A lone tryptophan, set in a loop among charged side chains, marked the binding site on the target, a DUF4174 domain-containing protein from Rhodobacterales. A helical minibinder of 73 residues was the starting point. Every structure here was modelled, and every effect on binding was predicted from those models rather than measured.

Target sequence: MFRTAALAGLVMLAAPVAHAAEEAPELPIIEAGEHTLSEFKWEARPLVIFADSPNDPRYLEQLAFIADRPEPLIERDVVVITDTDPDNLSPIRKELRPRDFMIVLIGKDGQKYLRKPFPWEVRELTRSIDKMPVRLQEVQDQRLVR

Starting binder: MSDRERANFLFREIEEKYEENKQLIDITIVYKDAQEAMKKLEKGEASPKEVVSQLEKILRYVKRRLRKYEASQ

The two are predicted to dock like this:
Amino acid sequence: MFRTAALAGLVMLAAPVAHAAEEAPELPIIEAGEHTLSEFKWEARPLVIFADSPNDPRYLEQLAFIADRPEPLIERDVVVITDTDPDNLSPIRKELRPRDFMIVLIGKDGQKYLRKPFPWEVRELTRSIDKMPVRLQEVQDQRLVR
Amino acid sequence: MSDRERANFLFREIEEKYEENKQLIDITIVYKDAQEAMKKLEKGEASPKEVVSQLEKILRYVKRRLRKYEASQ
């Protein structure tokens, strides 16, 4: 579960009548560090971004795509996980075993649905998420369809 | 309550929600994941604490989904 403190400034106008006390969402972007993928099962959809350096142009391009259009990813419960240090073998890097730049998109069920050695635009990422069985069911209920 | 007892309690609650909602494919998928976690617990392939953590995430997902599903009816 993640939280953002950035929400406080806008809530001031709504005082204590702010609807759900749940925070206005930001797209979580975290470093792999000591995290494991199992932490995110049934909580979020990891988009893992690997590079051999934080200066890799493909890494920077992927981050720029995400920064330009974060809302569709937030809606789909995406957490972005970055790992730009191949010499520090994080648990996530050990599990996914990337080479060079790579993105991996993982469903709430822990399945690895997409693995690409080049950046993908947010539209392509959301199209992939929207084909996942869990996501299909979530969307069906939101449209009040049985 | 021990972690093993807690895992059993959580699994039964997940199972009840599954039995009531078999038509929801994501509930069926998450229930299978809960069954696998309990199988690993039985085999000693996962510790009780690890299984409790997994089942708590599963139950949170199930509750969020059913809350949204019921609101959409």

At the outset, binder I29, V30, I58 and Y61 surrounded that tryptophan, W42, while D33 and R64 hydrogen-bonded to it. Binder D33, R60 and R65 formed salt bridges with target K41, E43 and D141, respectively, and binder residues 24 to 26 lay against the target helix bearing Q137. Each mutant was built on the working design, the best binder so far, and compared with it.

Q23F+Y69E was predicted to be strongly detrimental to binding. Binder Y69 had rested against target D141, and glutamate put a negative charge beside that carboxylate. Binder Q23 had only grazed target Q137, and phenylalanine found no steady partner. Charge repulsion was the likelier cause, although a paired change could not establish that.

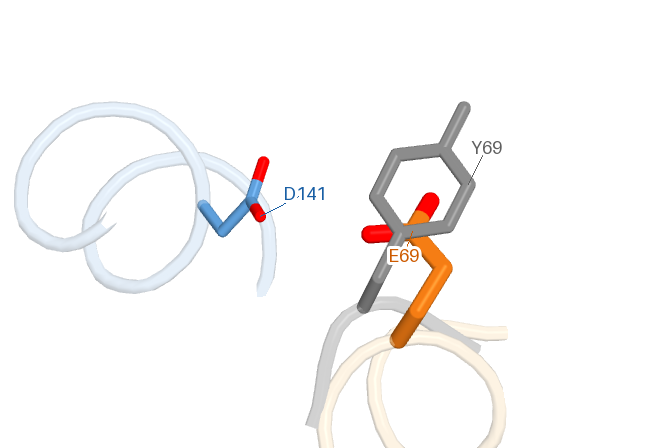
Y69E beside target D141, with the old side chain gray, the new one orange and the target's residues blue. In every panel, a dashed line is a polar contact in that particular model; the discussion ignores those that don't recur across predictions.

The computed effect of D26S+K57R on affinity was highly beneficial. Binder D26 had touched target V134 and Q137; serine lay against Q137 and E138 and hydrogen-bonded to D141 through both side chain and backbone. Binder I25 switched its backbone hydrogen bond from target Q137 to D141. Arginine kept lysine's contacts with target S38, E39 and E43 and added a hydrogen bond to the K41 backbone. Removing a carboxylate from an acidic neighborhood and adding hydrogen-bond donors may both have helped. This mutant became the working design.

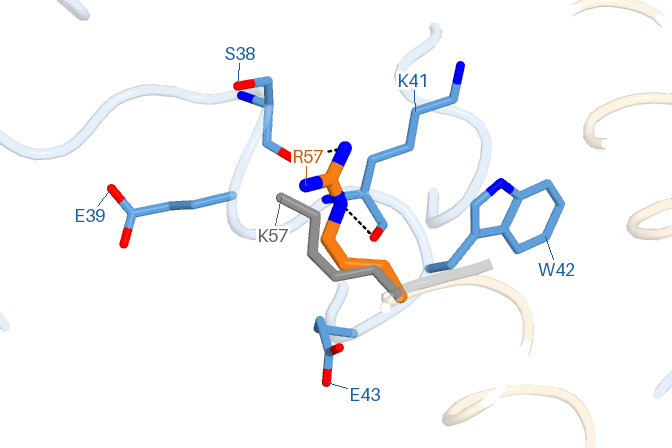
K57R with target S38, E39, K41, W42 and E43.

The R65Y+E70A mutant, set against the working design, was modelled as a much weaker binder. Binder R65, despite lying near the positive target K108, had hydrogen-bonded to the E138 backbone; tyrosine bonded to target D141 instead. Alanine removed the salt bridge from binder E70 to target R146, and binder Q23 and Y69 left target L144. Either mutation could have been responsible.

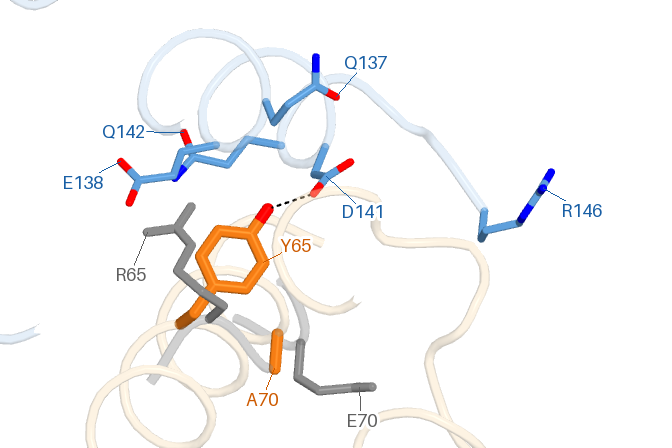
R65Y+E70A with target E138, D141 and R146.

Versus the working design, I29K+R65Y was expected to bind far worse. Lysine touched target Q137 as isoleucine had, but brought a charge to a previously nonpolar position. Tyrosine again traded the bond to the target's E138 backbone for one to D141, and binder Y61 lost its packing against E138. A new salt bridge between binder K68 and target D77 evidently did not compensate.

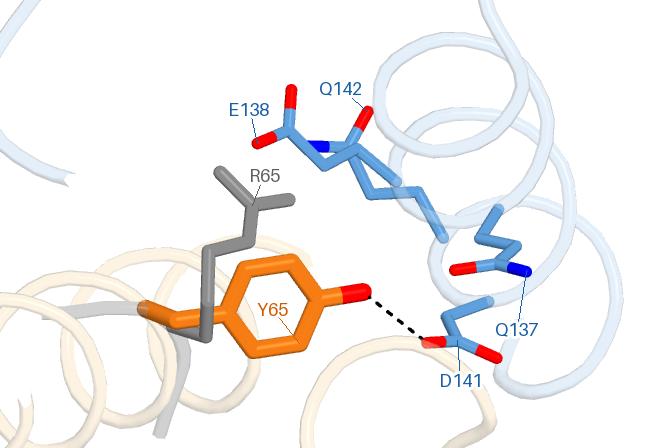
R65Y with target Q137, E138, D141 and Q142.

For L24N+Y61W, binding was predicted to fall sharply. Binder L24 had leaned on target D141, while Y61 had fitted against target W42 and K108 and hydrogen-bonded to E138. The mutant could not be placed reliably, so its contacts were unknown. Tryptophan is bulkier than tyrosine and lacks its hydroxyl, which may have mattered, as may the loss of leucine's nonpolar surface.

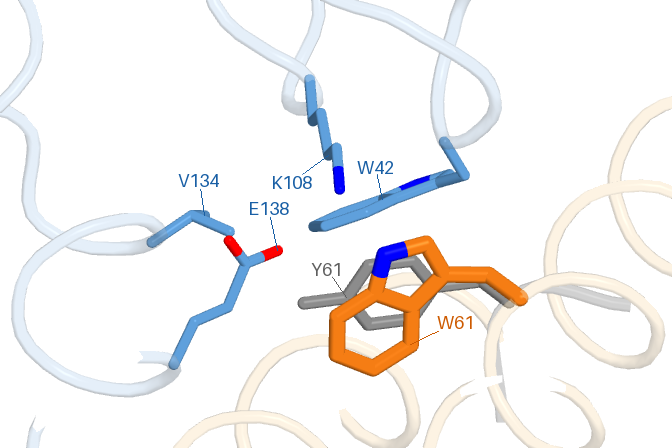
Y61W, laid onto the earlier design's pose, with target W42, K108, V134 and E138.

The modelled interaction of the I25V+R57Y mutant lost considerable strength against the working design. Valine preserved isoleucine's contacts with target Q137 and D141. Tyrosine still lay against target E39 and E43, but lacked arginine's hydrogen bonds to the S38 and K41 backbone. This suggested that packing alone could not replace a guanidinium group, which can donate to several carbonyls at once.

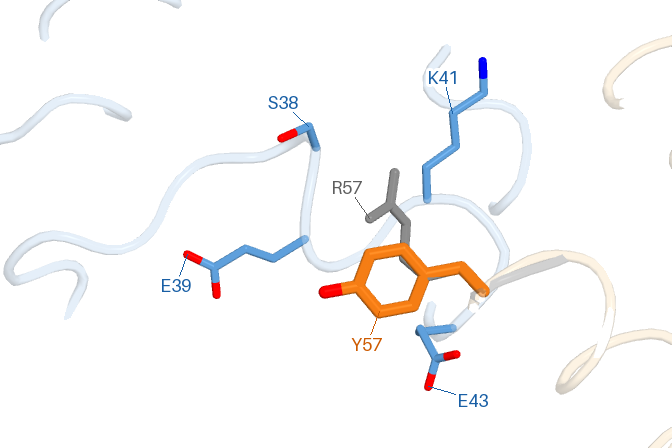
R57Y with target S38, E39, K41 and E43, the old binder laid onto the new pose.

Q23R+D33R was likely, by computation, to be detrimental to binding. Binder D33 had paired with target K41 and hydrogen-bonded to W42. With that charge reversed, the binder adopted a different pose, in which R33 formed a salt bridge with target E26. Position 23 lost its contact with target L144. An attractive new salt bridge can thus accompany a poorer interface overall.

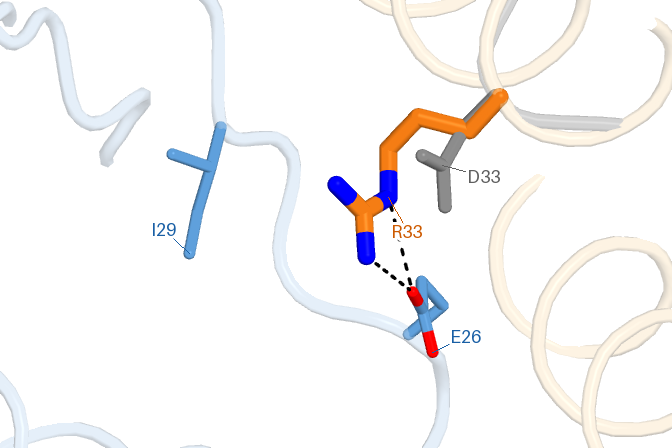
D33R with the target's E26 and I29, the old binder laid onto the new pose.

The predicted effect of D33G+K68A on affinity was severely detrimental. No trustworthy pose emerged. Binder K68 had merely brushed target D77 and Q142, so suspicion fell mainly on position 33, where glycine removed the carboxylate that engaged target K41 and W42 and may also have loosened the binder's helix.

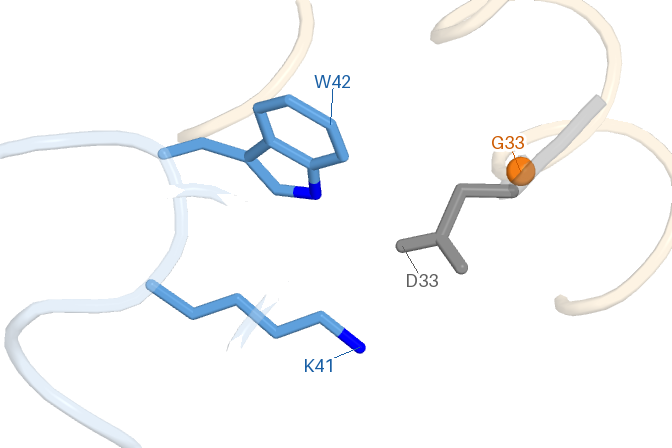
D33G with target K41 and W42.

Set against the working design, L24N+D33W was computed to be a far weaker binder. Its placement was too uncertain for new contacts to be read. Tryptophan could not supply the negative charge that binder D33 had offered target K41, while asparagine replaced the leucine lying against target D141. The two effects could not be separated.

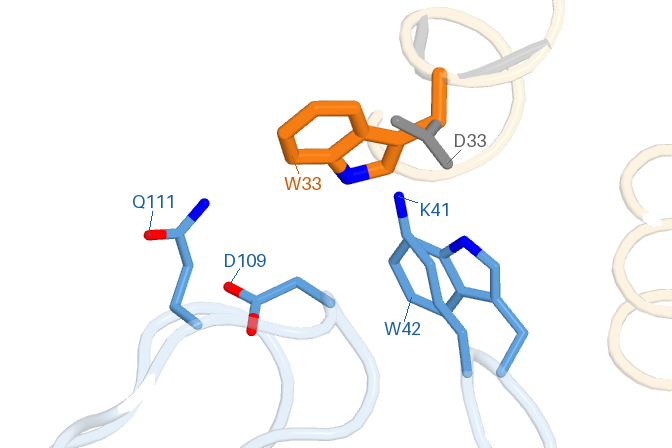
D33W, laid onto the earlier design's pose, with target K41, W42, D109 and Q111.

Compared with the working design, I25G+I29M was predicted to bind better. Glycine gave up isoleucine's contact with target Q137 but kept the backbone hydrogen bond to D141, which required no side chain. Binder I29 had touched only target Q137, whereas the longer, more flexible methionine also reached P133 and V134. Binder Y69 moved from target L144 to D141, Q142 and V145, while binder R65 and Q73 lost hydrogen bonds to the target backbone. Better coverage of a nonpolar patch plausibly helped, though glycine may have contributed. Both mutations entered the working design.

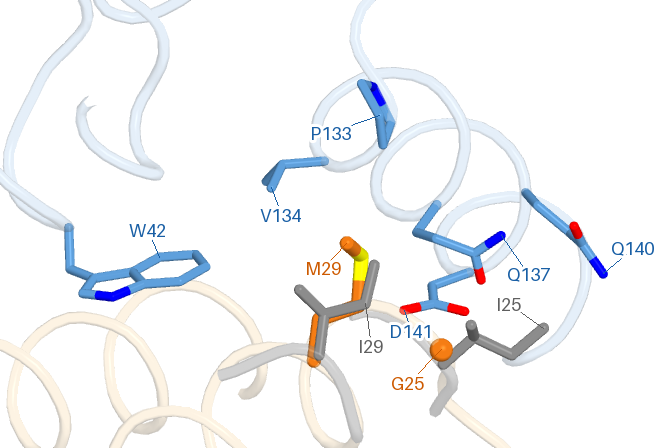
I25G+I29M with target W42, P133, V134, Q137 and D141.

With S26R+Y61V, binding was expected to drop steeply. The modelling settled on no dependable arrangement. Binder S26 had nestled among target Q137, E138 and D141, where arginine may have been too large despite its complementary charge. Valine lacked both the ring that binder Y61 laid against target W42 and K108 and the hydroxyl it offered E138.

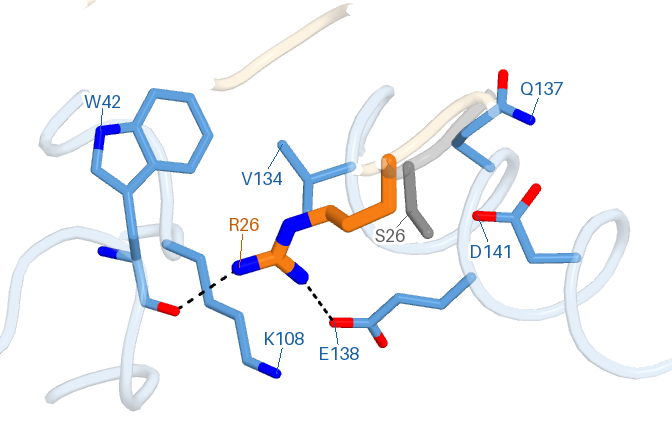
S26R with target W42, V134, Q137, E138 and D141.

The interaction made by D33I+K68E was predicted to lose much of the working design's strength. Isoleucine still touched target W42, but made neither aspartate's hydrogen bond to it nor the salt bridge to K41. Position 68 went from glancing contacts with target E75 and Q142 to no stable contact, and binder R57 lost its bond to the target's K41 backbone. Nonpolar contact seemed a poor substitute for aspartate, although added negative charge near an acidic surface could also have hurt.

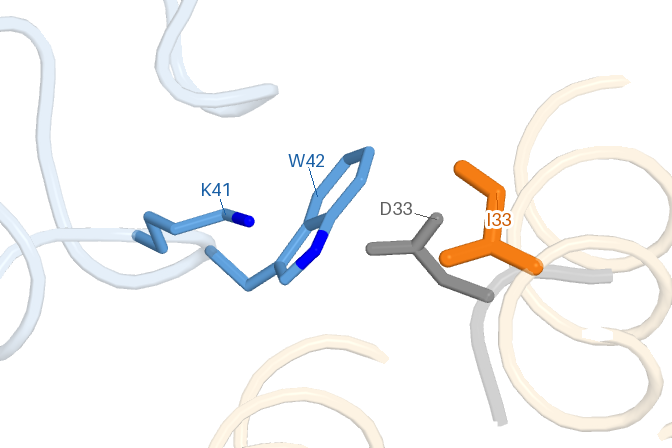
D33I with target K41 and W42.

L24V+R57M was expected to be detrimental to binding, relative to the working design. Valine stayed against target D141, as leucine had. Methionine retained only the contact with target E39, giving up E43 and the backbone hydrogen bonds to S38 and K41. As with tyrosine at this position, the result pointed to the value of arginine's polar tip.

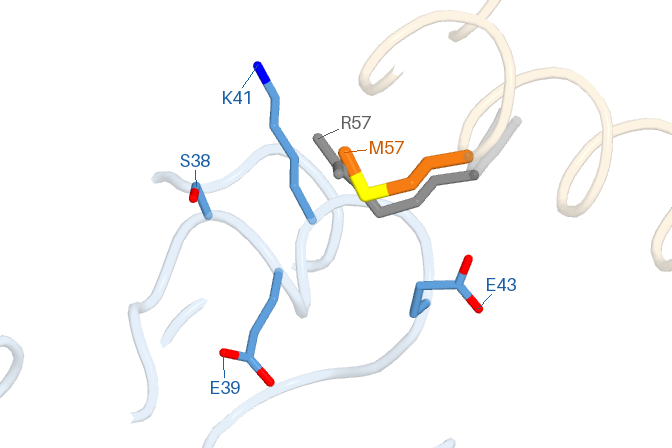
R57M with target S38, E39, K41 and E43.

The modelled effect of Y61E+Y69R on affinity was heavily detrimental. Glutamate still touched target W42 and gained a salt bridge to K108, but sat near the like-charged E138, tyrosine's former hydrogen-bond partner. Arginine exchanged packing against target D141, Q142 and V145 for hydrogen bonds to the D141 and L144 backbone, and approached the positive R146. On this mixed surface, each new charge met a like charge, which may have outweighed the gains.

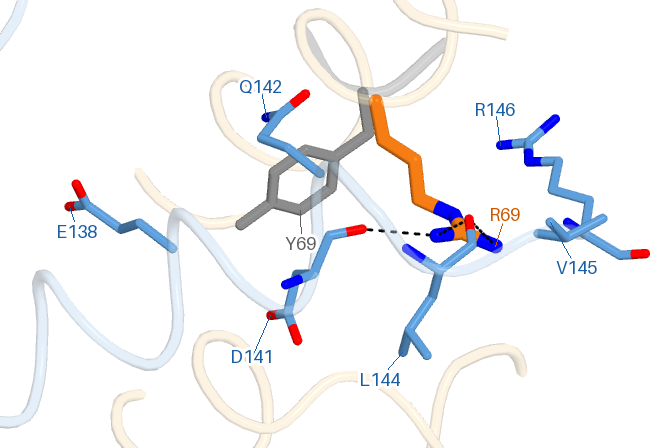
Y69R with target D141, Q142, L144, V145 and R146.

Next to the working design, R65Y+Y69N was predicted to be a much weaker binder. Position 65 left target E138 and hydrogen-bonded to the D141 and Q142 backbone. The smaller asparagine kept only target V145 among tyrosine's partners, and binder S26 lost contact with target E138. R65Y had now fared badly alongside three different mutations, which implicated it without isolating it.

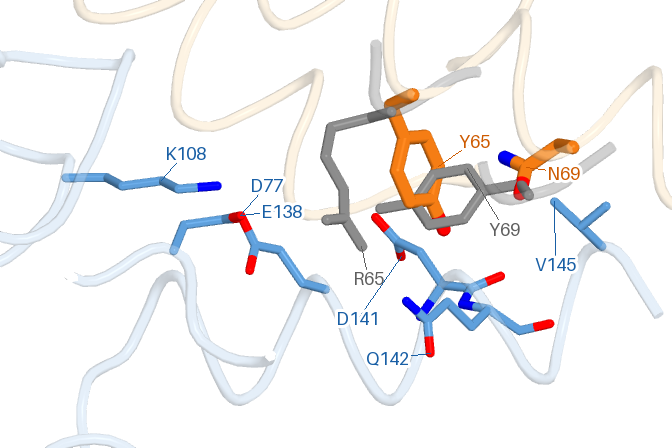
R65Y+Y69N with target K108, E138, D141, Q142 and V145.

Versus the working design, Q23V+L24G was computed to bind worse. Valine, like glutamine before it, only skimmed the target. Glycine gave up most of leucine's contact with target D141, and binder S72 lost its hydrogen bond to target Q142. Reduced packing, or the flexibility of consecutive glycines at binder positions 24 and 25, could have explained the decline.

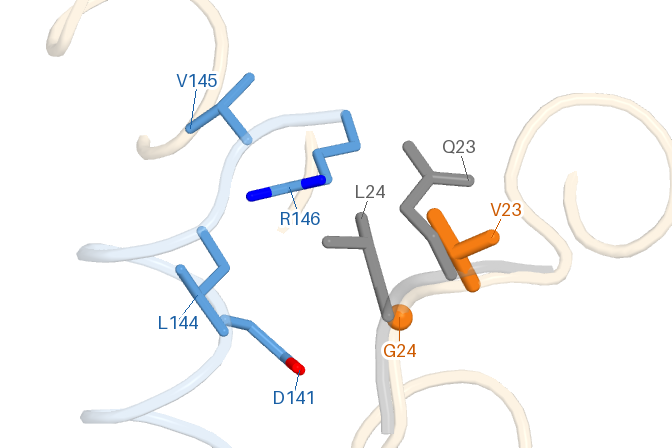
Q23V+L24G with target D141, L144, V145 and R146.

The best design overall carried I25G+D26S+I29M+K57R. Its interface was modelled with confidence, and it was predicted to bind far better than the starting binder.

Final binder: MSDRERANFLFREIEEKYEENKQLGSITMVYKDAQEAMKKLEKGEASPKEVVSQLERILRYVKRRLRKYEASQ

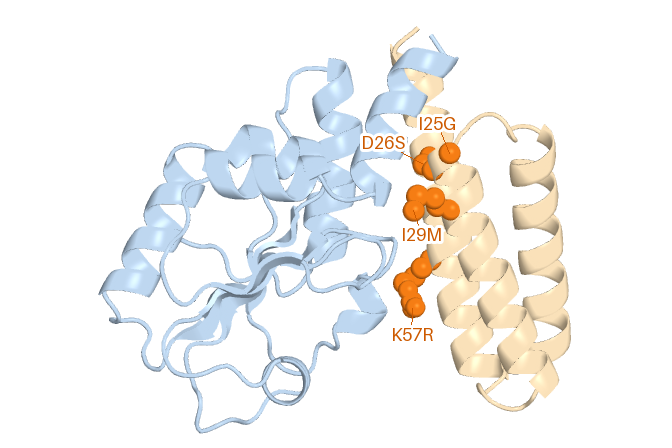
The final complex, with the target pale blue, the binder pale orange and the side chains that differ from the start as orange spheres.

The predictions favored a binder that enclosed target W42 with both nonpolar and polar groups, although paired mutations left each individual preference an inference. Binder V30 and I58 supplied packing, and R60 and R64 paired with target E43; none of these was varied. Aspartate was preferred at binder position 33, engaging target K41 and W42, and tyrosine at 61, linking target W42, K108 and E138. Arginine suited position 57, where it reached the target backbone at S38 and K41.

Along the target helix from P133 to V145, the predictions favored a small, neutral hydrogen-bonding residue at binder position 26, a flexible nonpolar one at 29, leucine at 24, arginine at 65 and tyrosine at 69. At 25, a backbone bond to target D141 appeared sufficient. They argued against replacing binder D33 or Y61, removing the hydrogen-bond donors of R57, putting tyrosine at 65, and bringing carboxylates close to target E138 or D141.